The binder covered a patch of strands, helices and loops on NUDT15, a nucleotide triphosphate diphosphatase, here from the goby family (Gobiidae). This surface mixed small and aromatic residues with many charged ones.

Target sequence: FSAGEAARCGVGVLVTDSQHAGSVLLGKRKNSTGHGKYQLPGGHLEFGESWEACAEREVLEEAGVHLKHVCFAFVVNSVKLDEVYHYVTVFMRGELDRGRSAEPRNMEPDKNEGWTWTGWDEFPPNDQLFMPLADLRRQGFNPFKDQPDTQSQGS

The starting design was an 80-residue minibinder: GLREQLRSATSADDVYRYGLNYARAASGSDEPEVEDLDARIEELEEILAERRRSGGSTSPVTNAELAYAIRQLRKLAGWY

The two are predicted to dock like this:
């Protein structure tokens, strides 16, 4: 088991806002090659870090805003062996805390082209998305239509 | 190597630049191969793990700064 073949864990954050109903924060990845895939705020889960803390840290680092009501949304297992890629991604949801934050800012302009509130139904095609985000959408997940079971039931 | 050069690092930017430069040297290109970036990331991750186990660092760079630089290199490699 080599380090180059170890699975990794990441957190992707579905950042919502009451002033932008039906939308999440989406940005286009940027690198020296112009890689161009769209992503949510997020990053690698650090040693000892809770999922909530990771979500809050990454959104603050990348978009300069604080979240409230951070909670679990979904998990995907993204495997692409021809690229030696394996990430388990925990998707968290969190609402922009307008009491503590203004509009999102592009805090890492050399890594991201900027953040846009993008309607979930107006997303770019899946082949333009960062792989874990594309995988989330292929599962049929929708953060605005998927709800916890409201029955508190044993089914 | 990269481990030795880290002793002179005074910021997360230094760590990032050193990691990138060693990846470039390994690839022979200003646009390093992902596998060469990954090797540098893994090396830095190991160093961070060692520092956490020993409870300290002999470098001016903090564990938080090292972790941040690693995150920036992962993004460059196309990871999270």
């Amino acid at each position: 088991f080599s380090a180059g073949e170890a699975a990794r864990c990441g957190v992707g954050v579905l950042v919502t806002d009451s002033q932008h109903a039906g939308s999440v924060l989406l940005g286009k990845r940027k690198n020296s090659t112009g890689h161009g895939k769209y992503q949510l705020p997020g990053g690698h889960l650090e040693f000892g870090e809770s999922w909530e803390a990771c979500a809050e840290r990454e959104v603050l680092e990348e978009a300069g805003v604080h979240l409230k009501h951070v909670c679990f949304a979904f998990v995907v297992n993204s495997v692409k062996l021809d690229e030696v890629y394996h990430y388990v991604t925990v998707f968290m949801r969190g609402e922009l805390d307008r009491g503590r934050s203004a509009e999102p800012r592009n805090m890492e302009p050399d890594k991201n082209e900027g953040w846009t509130w993008t309607g979930w139904d107006e997303f770019p095609p899946n082949d333009q998305l960062f792989m874990p985000l594309a995988d989330l959408r292929r599962q049929g997940f929708n953060p605005f239509k998927d709800q916890p079971d409201t029955q508190s039931q044993g089914s | 190597g990269l481990r030795e050069q880290l002793r002179s690092a005074t910021s997360a930017d230094d760590v990032y630049r050193y990691g990138l430069n060693y990846a470039r040297a390994a690839s022979g290109s200003d646009e390093p191969e992902v596998e060469d970036l990954d090797a540098r990331i893994e090396e830095l991750e190991e160093i961070l793990a060692e520092r956490r186990r020993s409870g300290g660092s002999t470098s001016p760079v903090t564990n938080a700064e090292l972790a941040y630089a690693i995150r920036q290199l992962r993004k460059l490699a196309g990871w999270y």

Every structure and outcome here was computed, and none rests on a binding measurement. Each round edited the best design so far, called the parent. Edits always refer to binder residues.

Round 1 made L76D in the binder's fourth helix, where Leu76 had rested against target Asn31. The variant was predicted to associate more readily than the parent. Asp76 formed a salt bridge with target Lys111, and a carboxylate probably suited this polar spot better than a hydrocarbon. The edit was kept.

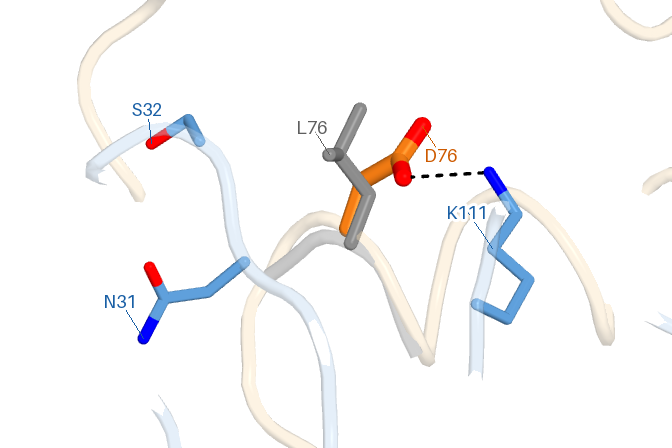
L76D beside target Asn31, Ser32 and Lys111, with the old side chain gray, the new one orange and target residues blue. These views use one predicted model apiece and draw its polar contacts as dashes; the text follows the consensus of the predictions, so the two can differ.

Round 2 combined E31Y and R74S. Binder Glu31, in a loop, had hydrogen-bonded to target Ser32, while Arg74, in the fourth helix, had lain against target His44 and paired with Glu46. Predicted binding was far weaker than the parent's, and the model could not place the variant reliably. Serine lacks arginine's reach and charge, a plausible cause, but the two edits were not separated. Both were dropped.

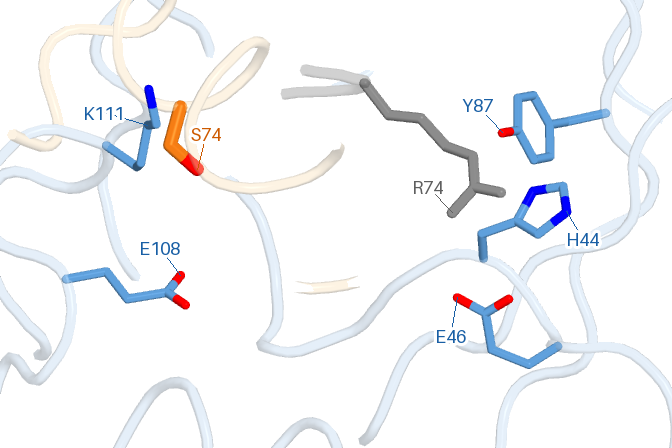
R74S with target His44, Glu46 and Tyr87.

Round 3 tried R17E at a position in the second helix that had no lasting contact with the target. The modelled interaction kept about the parent's strength. Glu17 found no partner either, which probably explained why the charge reversal mattered so little, although binder Glu31 lost its bond to target Ser32. The parent stayed.

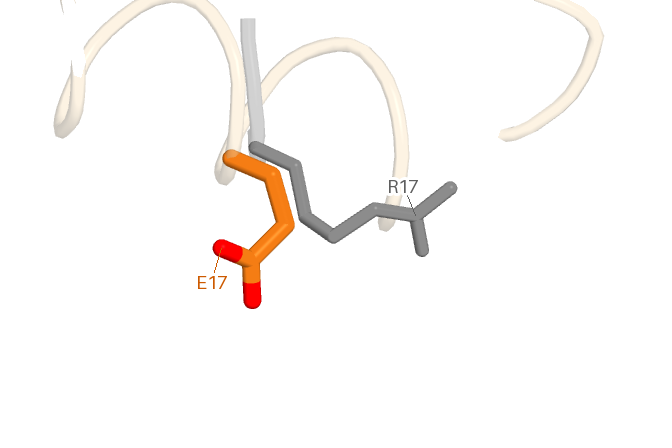
R17E, with no target residue near enough to be drawn.

Round 4 made R52V in the third helix, where Arg52 had only grazed target Phe47. The predicted grip was far looser than before, with no dependable binding arrangement. So faint a contact did not explain the loss. Valine, branched next to the backbone, may have unsettled the helix. It was discarded.

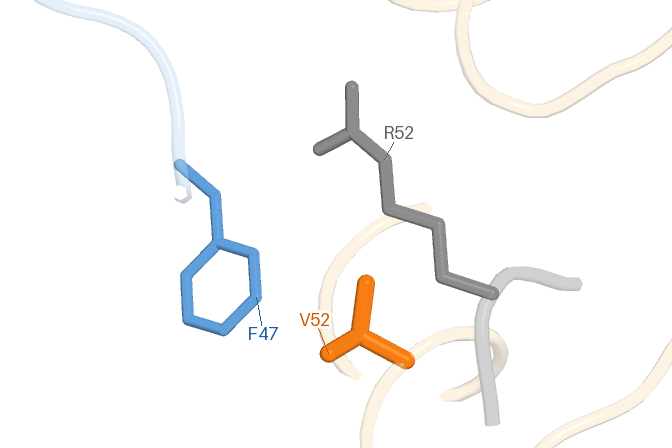
R52V near target Phe47.

Round 5 changed the binder's last residue with Y80D. Tyr80 had nestled among target Gly10, Gly43, His44, Tyr87, Thr89, Phe130 and Pro132, hydrogen-bonding to Thr89. The variant was predicted to associate far less readily, and its position on the target became uncertain. Aspartate presumably left this largely nonpolar pocket unfilled while bringing a charge into it. Tyr80 was retained.

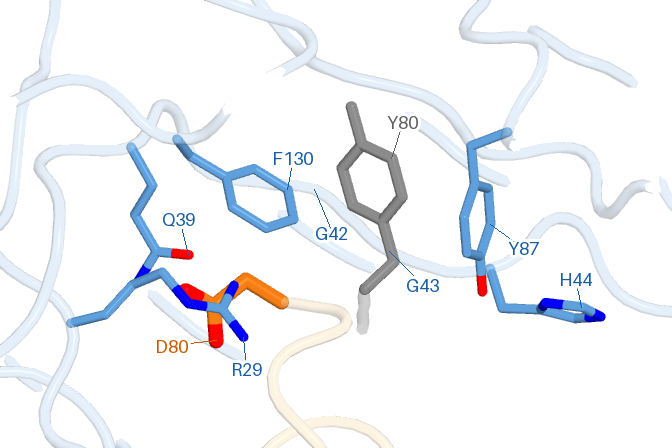
Y80D with target Gly43, His44, Tyr87 and Phe130.

Round 6 introduced G78M in the binder's terminal loop, where Gly78 had brushed target Arg29, Tyr85 and Phe130. Against the parent, the variant was computed to bind far more weakly. The binder shifted, with Met78 against target Gly10, Val11, Gly43 and Tyr87 and its backbone bonded to Tyr85. Binder Tyr16, Glu31 and Tyr68 lost earlier interactions, though others appeared. Methionine seemed to intrude on the pocket used by Tyr80, and the loop may also have needed glycine's flexibility. The edit was rejected.

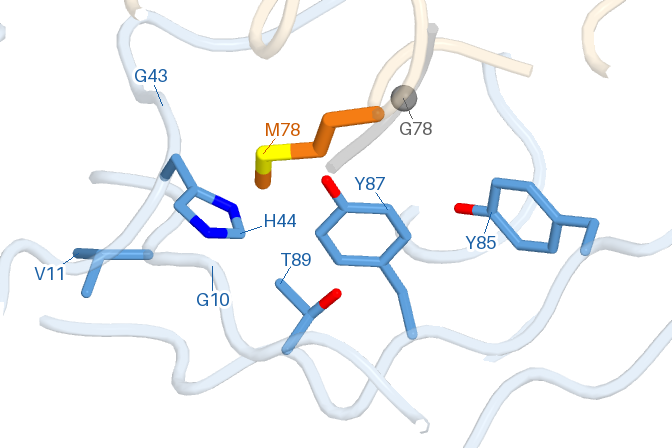
G78M with target Gly10, Val11, Gly43, Tyr85 and Tyr87.

Round 7 tried E31F, replacing the loop glutamate that had touched and hydrogen-bonded to target Ser32. The modelled interaction gained strength over the parent. Phe31 itself made no lasting contact, so any benefit was probably indirect. Binder Trp79 exchanged target Tyr85 for His44, and Tyr80 reached Val11 and Gly12 while losing its bond to Thr89. This variant became the parent.

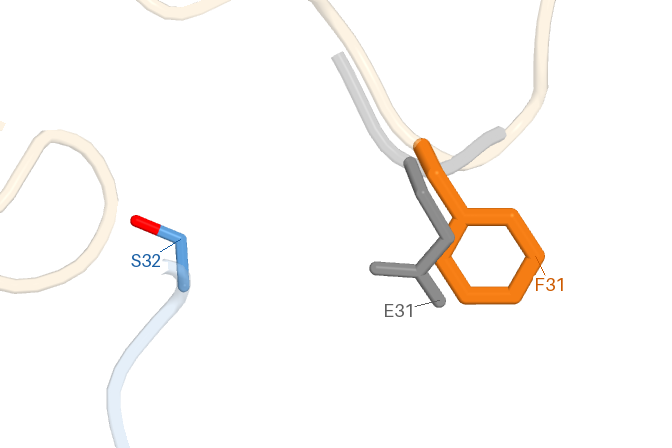
E31F near target Ser32.

Round 8 paired D14E with Y80W. Asp14, in the second helix, had no regular partner, whereas Tyr80 had occupied the pocket and bonded through its backbone to target Tyr87. The predicted grip was tighter than before. Glu14 remained out of contact, while Trp80 added target Phe91 and hydrogen-bonded to Thr89. Binder Lys75 and Asp76 also gained backbone bonds to target Arg29 and Thr33, respectively. The larger ring may have filled the pocket better, though neither edit was tested alone. Both were carried forward.

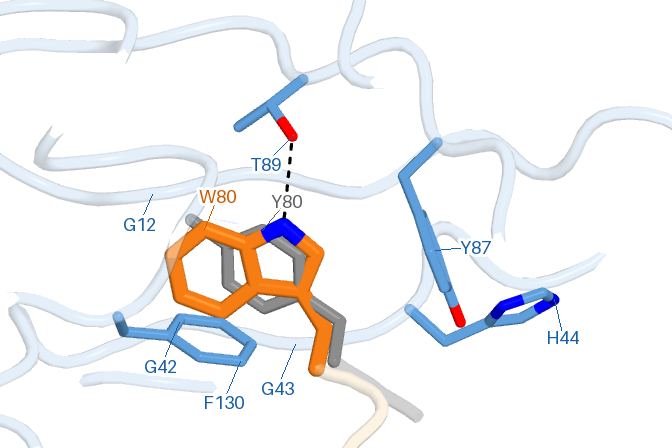
Y80W with target Gly12, Gly42, Gly43, Tyr87, Thr89 and Phe130.

Round 9 combined F31E with D38A. Phe31 had no steady contact, and Asp38, in the third helix, had skimmed target Arg8. The variant was predicted to associate more readily than the parent. The restored Glu31 lightly touched target Ser32, as Ala38 did Ala3 and Gly4. Binder Val34 and Glu35 settled on target Val84 and Glu45 paired with Arg8, while the Thr33 and Phe91 contacts disappeared. The third helix may have seated more closely, but neither edit could be credited alone. Both were kept.

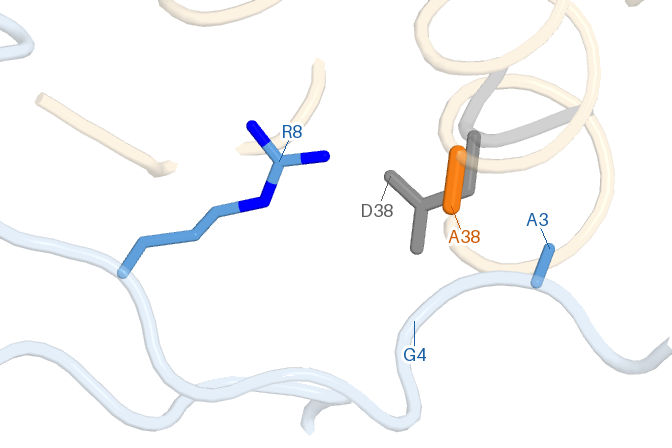
D38A with target Ala3, Gly4 and Arg8.

Round 10 made W79I in the terminal loop. Trp79 had lain against target Arg8, Tyr85 and Tyr87, with hydrogen bonds to Arg29 and the Val84 backbone. Predicted binding was weaker than the parent's. Ile79 kept both tyrosines and its backbone bond to Arg29, but lost Arg8 and Val84, and binder Val34 and Glu35 also left Val84. Tryptophan's broad face and ring NH probably supplied what isoleucine could not, so Trp79 stayed.

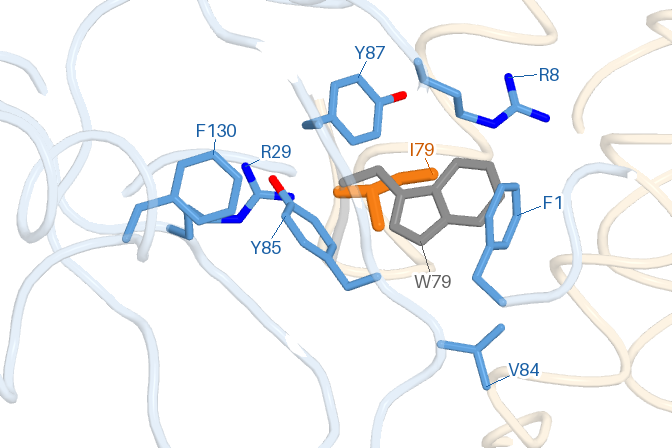
W79I with target Arg8, Arg29, Val84, Tyr85 and Tyr87.

Round 11 tried R52Q, at the third-helix arginine that just reached target Phe47. The modelled interaction was about as strong as the parent's. Gln52 made the same glancing contact. Taken with R52V, this suggested that a polar, helix-friendly side chain mattered more here than positive charge. The parent was unchanged.

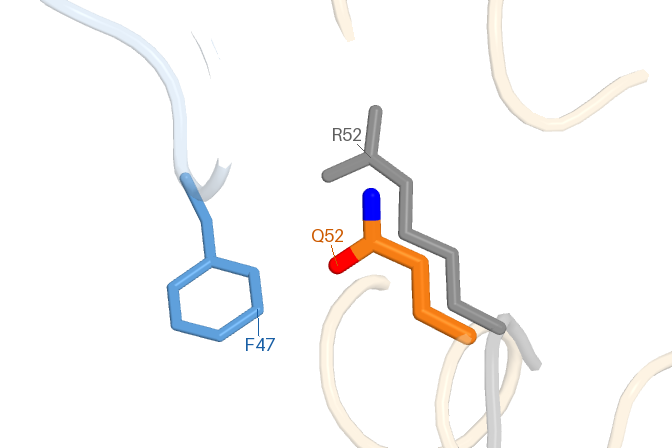
R52Q near target Phe47.

Round 12 made K75N in the fourth helix. Lys75 had formed salt bridges with target Glu62 and Glu108, leaned on Lys111 and bonded through its backbone to Arg29. The predicted grip was far looser, and no trustworthy placement emerged. Short, neutral asparagine presumably could not bridge the two carboxylates. The edit was dropped.

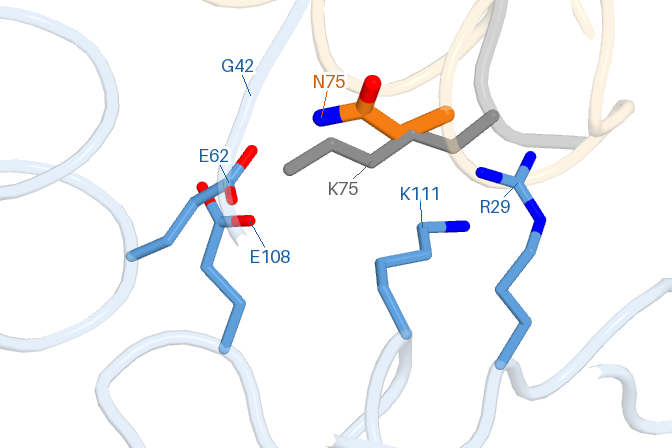
K75N with target Arg29, Glu62, Glu108 and Lys111.

Round 13 applied E45D to the third-helix glutamate that had paired with target Arg8. The variant was predicted to associate about as readily as the parent. Asp45 held no steady contact, binder Val34 and Glu35 left target Val84, and binder Glu42 lost its bond to the Gly4 backbone. These peripheral interactions apparently contributed little. The parent stayed.

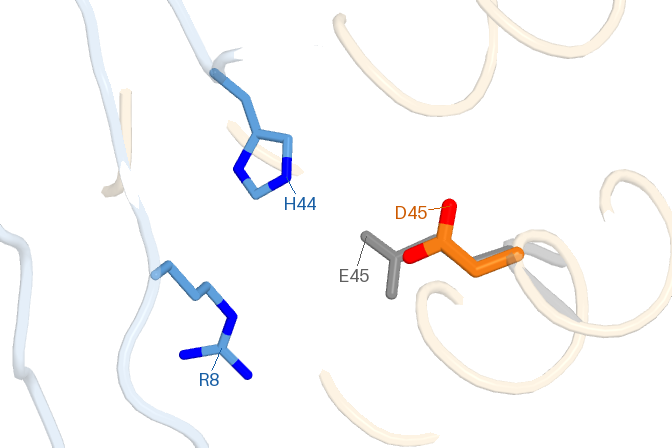
E45D with target Arg8 and His44.

Round 14 combined D76L and W80Y, restoring two starting residues. Asp76 had paired with target Lys111, and Trp80 had filled the pocket. Against the parent, the variant was computed to bind more weakly. Leu76 only grazed Lys111, although binder Tyr16 now leaned on it. Tyr80 kept the Thr89 bond and gained target His44, but lost Val11 and Gly12. The missing salt bridge and smaller ring could both have contributed, and neither edit was kept.

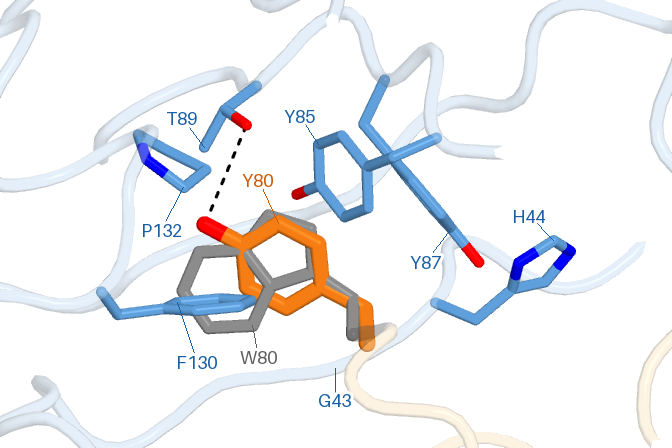
W80Y with target Gly43, His44, Tyr87, Thr89, Phe130 and Pro132.

Round 15 tried E45Y, again replacing the glutamate that had bridged to target Arg8. The modelled interaction lost a great deal of strength, and the binder had no well-defined position. Since E45D had given up the same bridge without evident cost, the likelier causes were the ring's bulk or the loss of negative charge. The edit was discarded.

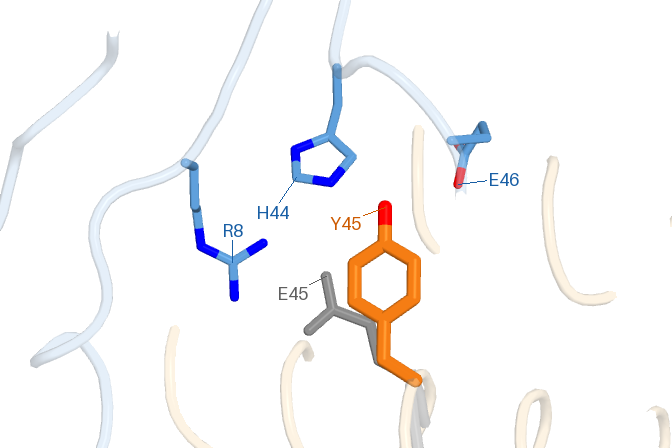
E45Y with target Arg8, His44 and Glu46.

Round 16 made I41L in the third helix, where Ile41 had lightly touched target Arg8. The predicted grip was looser than before. Leu41 had no lasting contact, and binder Glu42 lost its bond to the target Gly4 backbone. That bond had also vanished harmlessly with E45D, so the contacts offered little explanation. Ile41 was retained.

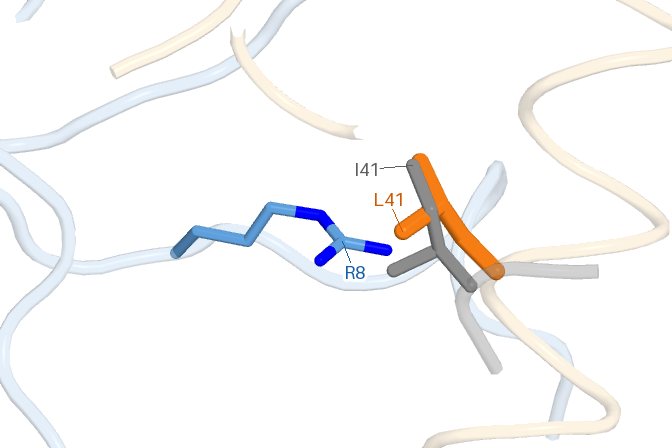
I41L near target Arg8.

Round 17 introduced Y68L in the fourth helix. Tyr68 had rested on target Glu61 and hydrogen-bonded to Glu108. The variant was predicted to associate less readily than the parent. Leu68 held neither contact, probably for want of reach and a hydroxyl. Binder Arg71 left target Glu46 and Arg57 for Glu58 and Glu62, and Val34 met target Glu83, evidently without compensating. Tyr68 stayed.

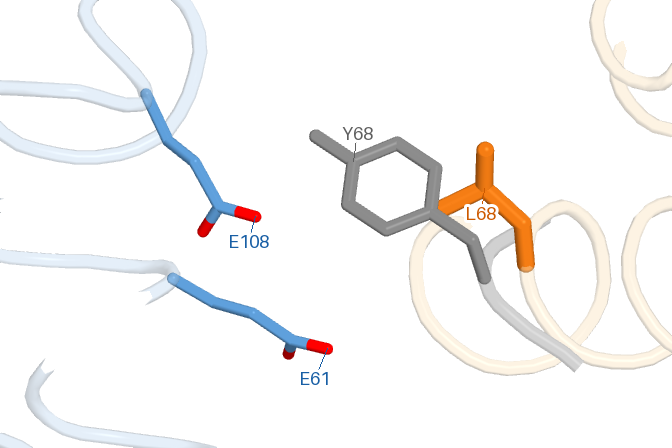
Y68L with target Glu61 and Glu108.

Round 18 made K75Y, replacing the lysine that had bridged target Glu62 and Glu108 and contacted Arg29 and Lys111. Predicted binding was far weaker than the parent's. The binder adopted a different orientation, with Tyr75 against target Arg8 and His44. As with asparagine, losing the positive charge probably removed an anchor. The edit was rejected.

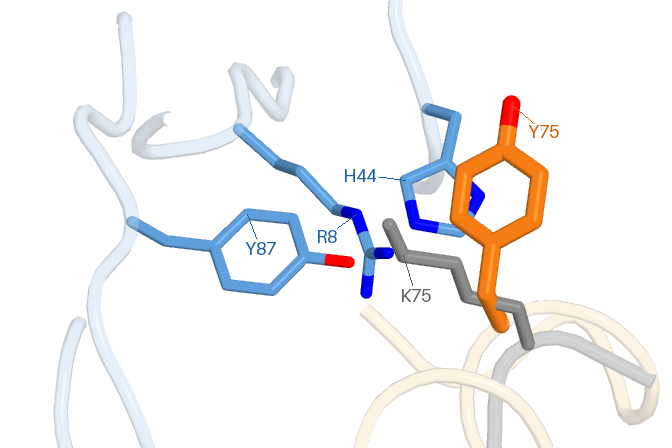
K75Y with target Arg8, His44 and Tyr87.

The best design came from round 9 and differed from the start by D14E, D38A, L76D and Y80W. It was predicted to bind far better than the start, with a confidently modelled interface.

Final sequence: GLREQLRSATSADEVYRYGLNYARAASGSDEPEVEDLAARIEELEEILAERRRSGGSTSPVTNAELAYAIRQLRKDAGWW

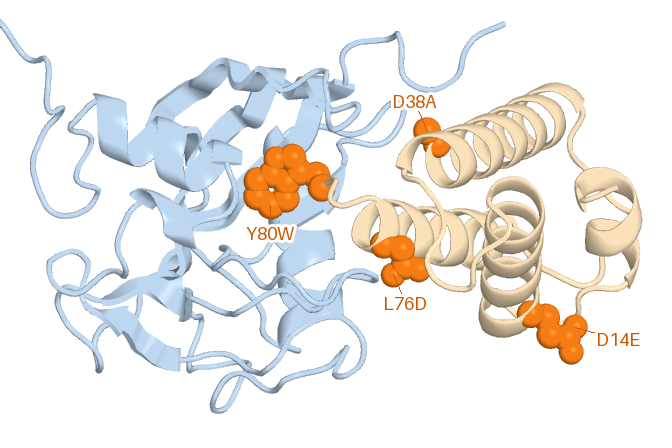
The final complex, with the target pale blue, the binder pale orange and side chains that differ from the start as orange spheres.

Overall, the predictions favored an aromatic tail backed by a helix of complementary charges. Binder position 80 suited a large ring, tryptophan in the best design, in the pocket around target Gly10, Tyr87, Thr89 and Phe130. Trp79 was preferred against target Arg8, Tyr85 and Tyr87, with a small residue at 78. Along the fourth helix, the models favored Lys75 between target Glu62 and Glu108, Asp76 beside Lys111, and Tyr68 bonding to Glu108. Binder Arg71 and Arg74 both paired with target Glu46, though neither was edited alone.

The predictions argued against aspartate at binder position 80, bulk at 78, loss of the charge at 75, and smaller aliphatic residues at 68 or 79. Even the lightly engaged third helix had preferences, favoring isoleucine over leucine at 41, an acid over tyrosine at 45, and a long polar side chain over valine at 52.